# Mutating an antibody Fv against a ribonuclease P protein

The target is the ribonuclease P protein component of the Solemya velesiana gill symbiont: MTAVKARFPRSSRLLKPAEFSRVFERPGKSVDNCFTVFYRSNDLEGPRLGLAISKKNVRRAVDRNLIKRLIRESFRIRQPQLGGLDIIVMARRNLPIGDRSALRDSLDKHWSNLVKRNKKR

The starting binder is an antibody Fv: VH: QVQLVQSGAEVKKPGASVKVSCRASGYTEDVYRASWVRQAPGQGLEWMGWILFEFGFKDYSQKLQGRVTMTTDTSTNTVYMELRTLQSDDTAVYYCAREVLDTPTTDDEEGMEVWGQGTTVTVSS VL: DVVMTQSPLSLPVTLGQPASISCRSSQSLDDDDGDTDLNWFQQGPGQSPRRLIYKVSNRTSGVPDRFSGSGSGTDFTLKISRVEAEDVGVYYCMQTYKSNHTFGGGTKVEIK

Predicted starting complex, target first:
Amino acid sequence: MTAVKARFPRSSRLLKPAEFSRVFERPGKSVDNCFTVFYRSNDLEGPRLGLAISKKNVRRAVDRNLIKRLIRESFRIRQPQLGGLDIIVMARRNLPIGDRSALRDSLDKHWSNLVKRNKKR
Amino acid sequence: QVQLVQSGAEVKKPGASVKVSCRASGYTEDVYRASWVRQAPGQGLEWMGWILFEFGFKDYSQKLQGRVTMTTDTSTNTVYMELRTLQSDDTAVYYCAREVLDTPTTDDEEGMEVWGQGTTVTVSS
Amino acid sequence: DVVMTQSPLSLPVTLGQPASISCRSSQSLDDDDGDTDLNWFQQGPGQSPRRLIYKVSNRTSGVPDRFSGSGSGTDFTLKISRVEAEDVGVYYCMQTYKSNHTFGGGTKVEIK
């Protein structure tokens, strides 16, 4: 239909501190060497994404901005499959910042894990 | 492994505030919630709230909402709990405790609950 | 708030004998994911609390096998199969089903 709507709209974002706190109260999780992904079911028709990229784990601001962009791009592609989840992505210490392919593969594995969990009866 | 070291005992007058610190020593690279629990003399445990190190996401007990503030200091691996407008029934031992959130998905329910030694706050006129 | 009621308040036991502590919540603690958000803590004399059991029946690492938890819905039990001298202290249940967590009133276990 309309490819012009493939943006990352505000309705797909976790914006308020309380929305993040809700996930961290009782999170599901998916963890690998690159990212930790926390999630919790919501009562909405689609997923919402929050980012929490630690200065402790990713020291340079330019790297944090790159990682955030990669996460958002990866999320947007998989968004129709994720269902009603509130999702927070955190970067691990020592992720291979120079290997974008590894980062994208890691993110896609995480989304697949969440899709599998979201279809649980 | 990780130890939580709290600030020392405090004596306060009614109406004052107290700020208790809780520093994680040892390896602290994990994502964790720091919870605060208090215990009045001869009484049970009362949950006060939690704060996520290091991002500061938090939730407070409804009873203490408006009087409590929790903060973090990433540079010192420290969380703080401030309780304002103290009254005599705020006299208690204040504990911090942590729950690790980013352990591996298998068998990660061990989330070892490490507790600080407690900080005695006495509120008297 | 979810009210947590423990019984008994005081539990004198003979060394080596079993002990059983009851906890009841004012509403079900079963969540939609099949977990039940009930935890048990132990506080020895002059010590900080420590978590013994999470999600009803899972022992925290380092907790002896003589501790076991059971229950569902609103009714929960902590059992010590054979009380040892180090088990003296106060035991608390706590729910994490609601964001406003609440503890039970405690059960003091002491050796006769």

The site on the target spans helical residues such as P17, F20, S21, F24 and E25, strand residues such as K29, F38, A52 and M90, and loops bearing the basic R26, K56, R92 and R93. Numbering is sequential along each chain and follows no antibody scheme. All structures and binding outcomes here are predictions, unsupported by affinity measurements.

## Round 1: Heavy-chain W50T

Heavy-chain W50T, in CDR-H2, is predicted to weaken binding greatly relative to the starting design. The tryptophan lies against target S21, F24 and E25, whereas the threonine variant cannot be placed reliably on the target. A small polar side chain probably cannot replace the broad indole surface over this helix. The starting design remains the running best.

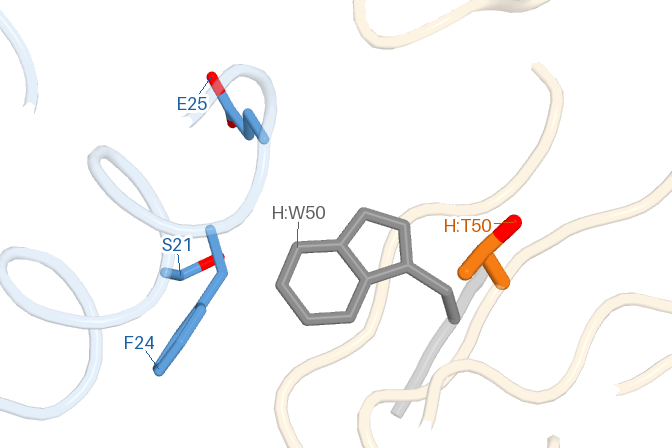
Heavy-chain W50T, with the old side chain in gray, the new one in orange and target S21, F24 and E25 in blue. Each close-up shows one of several predicted models, with close polar atoms joined by dashes; the text counts only contacts that most of the models share.

## Round 2: Heavy-chain T105R

With heavy-chain T105R in CDR-H3, predicted affinity is higher, and the variant becomes the running best. The threonine only grazes target K29, S30 and V31, and the arginine holds no persistent contact with the target. Direct contacts therefore do not explain the gain.

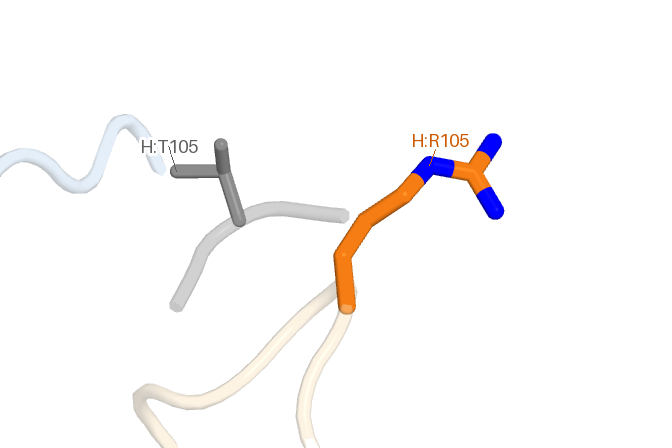
Heavy-chain T105R, with the old binder overlaid on the new pose and no target residue near enough to draw.

## Round 3: Heavy-chain D108P

Heavy-chain D108P, also in CDR-H3, outperforms the running best in silico and is carried forward. The aspartate touches target K29 in the starting design but has no stable contact once heavy-chain R105 is present. Proline rests against target K29. Its ring restricts the backbone, so it may steady the loop as well as add nonpolar contact.

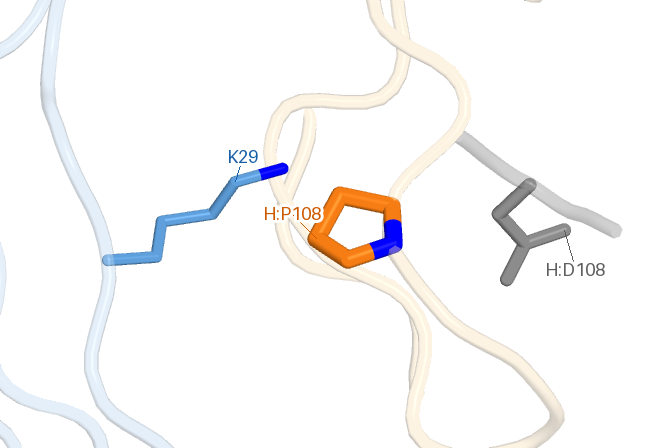
Heavy-chain D108P beside target K29, with the old binder overlaid on the new pose.

## Round 4: Heavy-chain F55G

Predicted affinity is lower with heavy-chain F55G in CDR-H2, so the mutation is dropped. The phenylalanine nestles against target A52, I53, S54 and M90, a largely hydrophobic patch that glycine does not engage. A backbone hydrogen bond appears between light-chain T96 and target R26, but apparently fails to offset the lost packing.

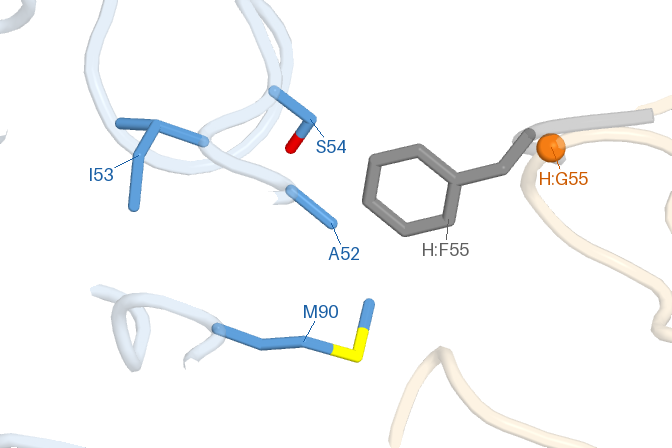
Heavy-chain F55G with target A52, I53, S54 and M90.

## Round 5: Light-chain T96W

Light-chain T96W, in CDR-L3, underperforms the running best in silico and is not kept. The threonine brushes target E25 and R26, while tryptophan lies against R26, and heavy-chain E54 gains a hydrogen bond to target S54. These added contacts do not account for the decline. One possibility is that the bulky ring fits poorly among the neighbouring antibody loops.

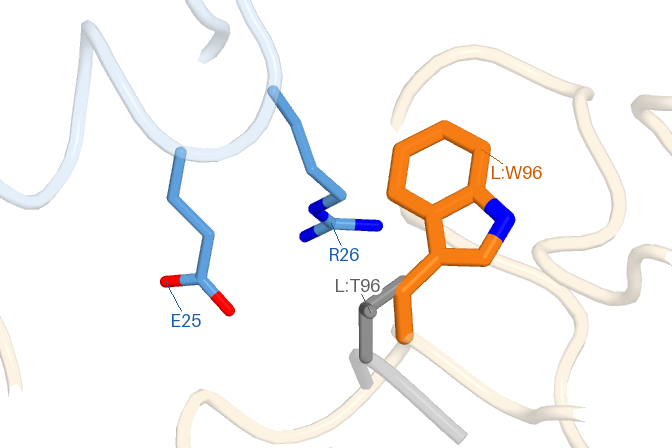
Light-chain T96W with target E25 and R26.

## Round 6: Heavy-chain E29Y

Heavy-chain E29Y, in CDR-H1, is predicted to strengthen binding and joins the running best. The glutamate, salt-bridged to target R93 at the start, has no lasting target contact by this stage. Tyrosine leans on target K56 and R93, whose long side chains suit an aromatic partner.

Elsewhere, heavy-chain E54 gains a hydrogen bond to target S54, while target K29 gains a backbone hydrogen bond with heavy-chain T103 and a salt bridge with heavy-chain E110. The benefit may thus come from wider adjustments on replacing the glutamate as much as from the ring's own contacts.

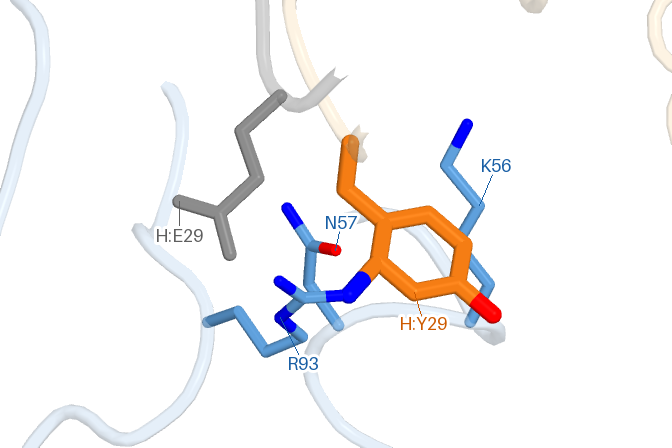
Heavy-chain E29Y with target K56, N57 and R93.

## Round 7: Light-chain Y97E

Light-chain Y97E in CDR-L3 lowers predicted affinity, and the tyrosine is retained. Its backbone hydrogen bond to target R26 gives way to packing and a salt bridge with the same arginine. However, light-chain D31 no longer lies against R26, nor heavy-chain F55 against target I53. Light-chain D31 and D37 already supply negative charge near R26, so another acid may simply compete with them.

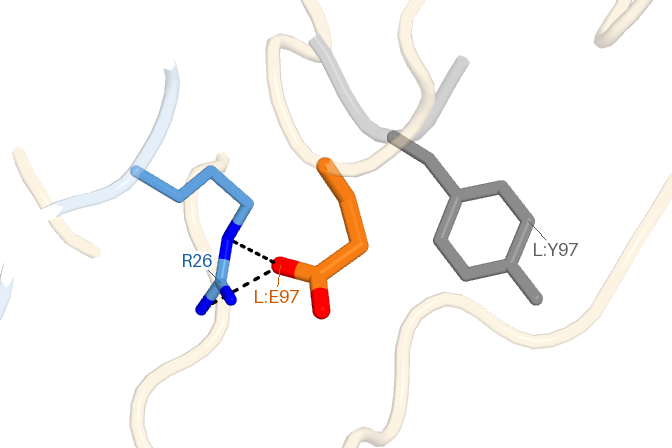
Light-chain Y97E beside target R26.

## Round 8: Heavy-chain F55I

Heavy-chain F55I underperforms the running best by a wide margin in silico and is discarded. Isoleucine reaches target M90 but loses A52, I53 and S54, and the hydrogen bond from heavy-chain E54 to target S54 also goes. Taken with the glycine variant, this suggests that hydrophobicity alone is insufficient and that the patch needs the reach and flat shape of the ring.

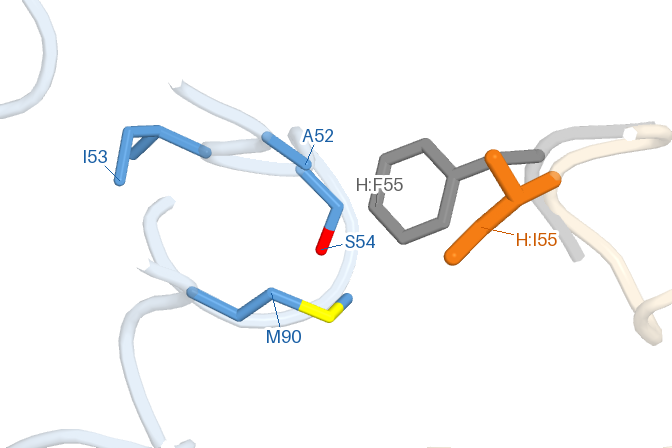
Heavy-chain F55I with target A52, I53, S54 and M90.

## Round 9: Heavy-chain Y29H

Predicted affinity is essentially unchanged by heavy-chain Y29H, so the running best keeps its tyrosine. Histidine only skims target R93, where tyrosine rests on both K56 and R93, and heavy-chain D102 loses its packing against target T36. The tyrosine's close contacts therefore appear dispensable. Having a largely neutral ring in place of glutamate may matter more.

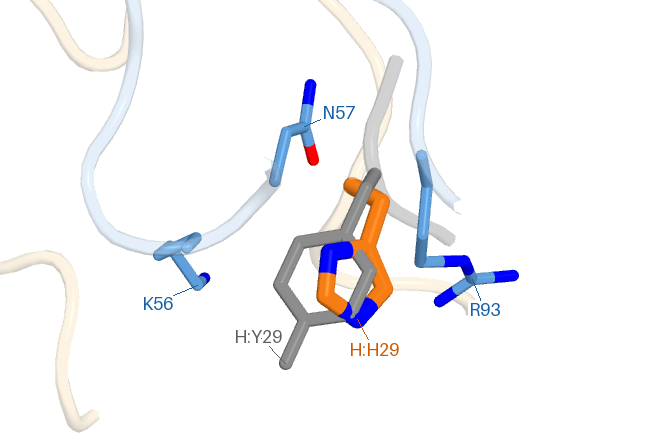
Heavy-chain Y29H with target K56, N57 and R93.

## Round 10: Heavy-chain E54R

Heavy-chain E54R, in CDR-H2, is predicted to weaken binding sharply and is rejected. The glutamate hydrogen-bonds to target S54 and lies along K56, forming a salt bridge with it. The arginine variant yields no dependable bound structure. Reversing the charge probably turns attraction into repulsion at this basic loop.

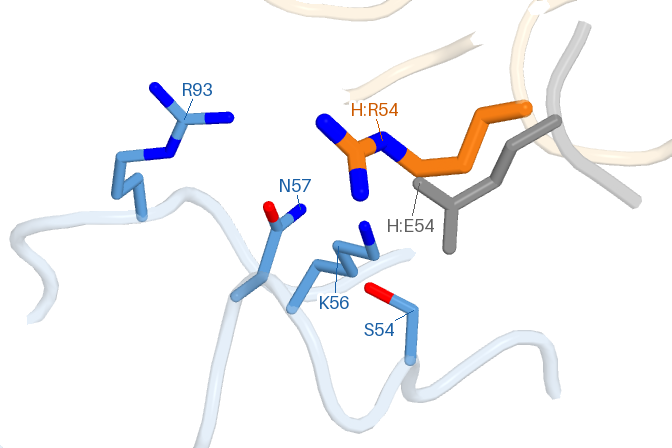
Heavy-chain E54R with target S54, K56, N57 and R93.

## Round 11: Heavy-chain L52W

For heavy-chain L52W in CDR-H2, predicted affinity is far lower, and leucine stays. Leucine touches target F24, whereas tryptophan spreads over F24, P27 and F38 and hydrogen-bonds to the F24 backbone. New packing also joins heavy-chain F55 to target F24, heavy-chain F57 to target S21, and light-chain S99 to target E25.

Against this, heavy-chain W50 loses target S21 and F24, and heavy-chain F55 loses target I53. The larger ring seems to displace its aromatic neighbours from contacts worth more than those it creates.

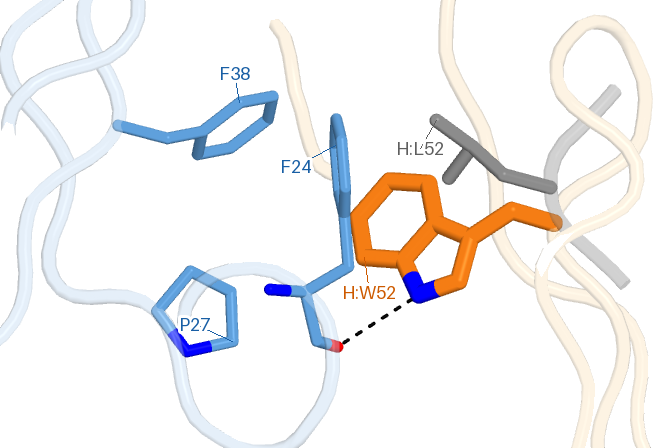
Heavy-chain L52W with target F24, P27 and F38.

## Round 12: Heavy-chain T103P

Heavy-chain T103P, in CDR-H3, underperforms in silico and is set aside. Threonine hydrogen-bonds to target K29 through both backbone and side chain, while proline makes a backbone hydrogen bond to target R92 instead. Heavy-chain D102 loses its own backbone bond to R92, heavy-chain E110 its salt bridge with K29, and heavy-chain F55 its contact with target I53.

Hydrogen bonds form from heavy-chain D102 to target T36 and from light-chain H101 to target E25. They probably cannot make up for the disruption around K29, to which proline offers neither an amide hydrogen nor a hydroxyl.

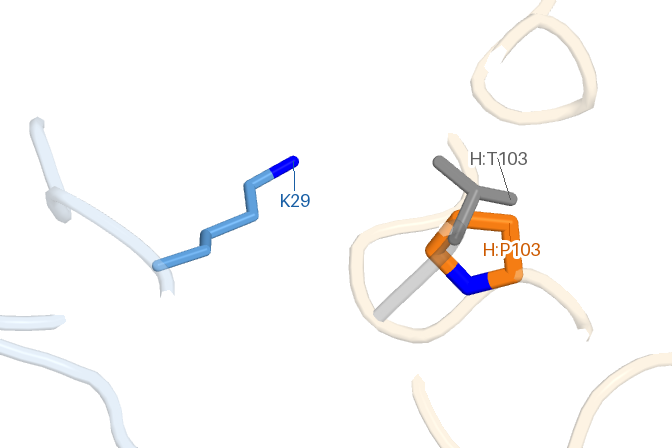
Heavy-chain T103P beside target K29.

## Round 13: Heavy-chain K58Q

Heavy-chain K58Q, in CDR-H2, is predicted to weaken binding, leaving the running best unchanged. Both residues make the same backbone hydrogen bond to target S21, so the contacts offer no explanation.

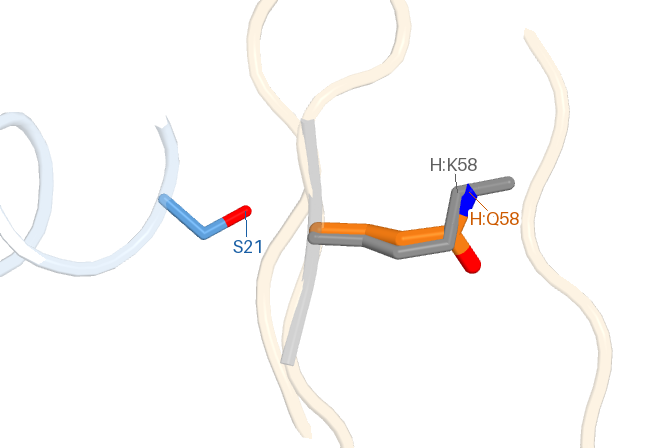
Heavy-chain K58Q beside target S21.

## Round 14: Heavy-chain F57V

Predicted affinity is much lower with heavy-chain F57V in CDR-H2, which is not adopted. Phenylalanine covers target P17, F20 and F24, but valine meets only S21. Heavy-chain W50, E54 and F55 lose their contacts with target S21, S54 and I53, respectively. Light-chain Y97 gains packing against target R26, and heavy-chain R105 approaches the like-charged target R117. Valine is probably too short for the helix's hydrophobic face, letting the interface shift.

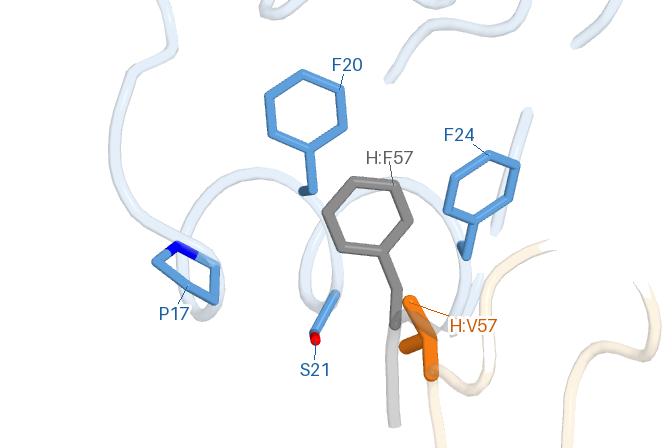
Heavy-chain F57V with target P17, F20, S21 and F24.

## The final design

The overall best carries heavy-chain E29Y, T105R and D108P and far outperforms the starting design in silico, with a confidently modelled interface.

Its sequence is: VH: QVQLVQSGAEVKKPGASVKVSCRASGYTYDVYRASWVRQAPGQGLEWMGWILFEFGFKDYSQKLQGRVTMTTDTSTNTVYMELRTLQSDDTAVYYCAREVLDTPRTDPEEGMEVWGQGTTVTVSS VL: DVVMTQSPLSLPVTLGQPASISCRSSQSLDDDDGDTDLNWFQQGPGQSPRRLIYKVSNRTSGVPDRFSGSGSGTDFTLKISRVEAEDVGVYYCMQTYKSNHTFGGGTKVEIK

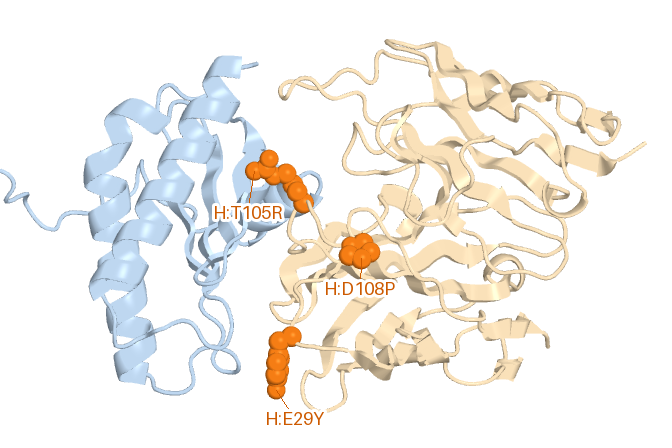
The final complex, with the target in pale blue, the binder in pale orange and side chains that differ from the start as orange spheres.

## What this target wants from a binder

The predictions favor an aromatic core in CDR-H2: heavy-chain W50 and F57 on the target helix around F24, and heavy-chain F55 on target A52, I53, S54 and M90. Between them, heavy-chain position 52 is better served by leucine than by tryptophan.

Around this core, they favor polar partners for the target's basic residues. Heavy-chain E54 pairs with target K56, and heavy-chain T103 and E110 with target K29. Heavy-chain D102 meets target R92, and light-chain D31 and D37 meet target R26, although these aspartates and E110 are untested by mutation. The heavy chain also fares better with tyrosine or histidine at 29, proline at 108 and, for unclear reasons, arginine at 105 and lysine at 58.

The predictions disfavor shrinking the core aromatics, placing a positive charge opposite target K56, and putting proline at heavy-chain 103. They also disfavor extra bulk or acid in CDR-L3 near target R26, even when it brings new contacts.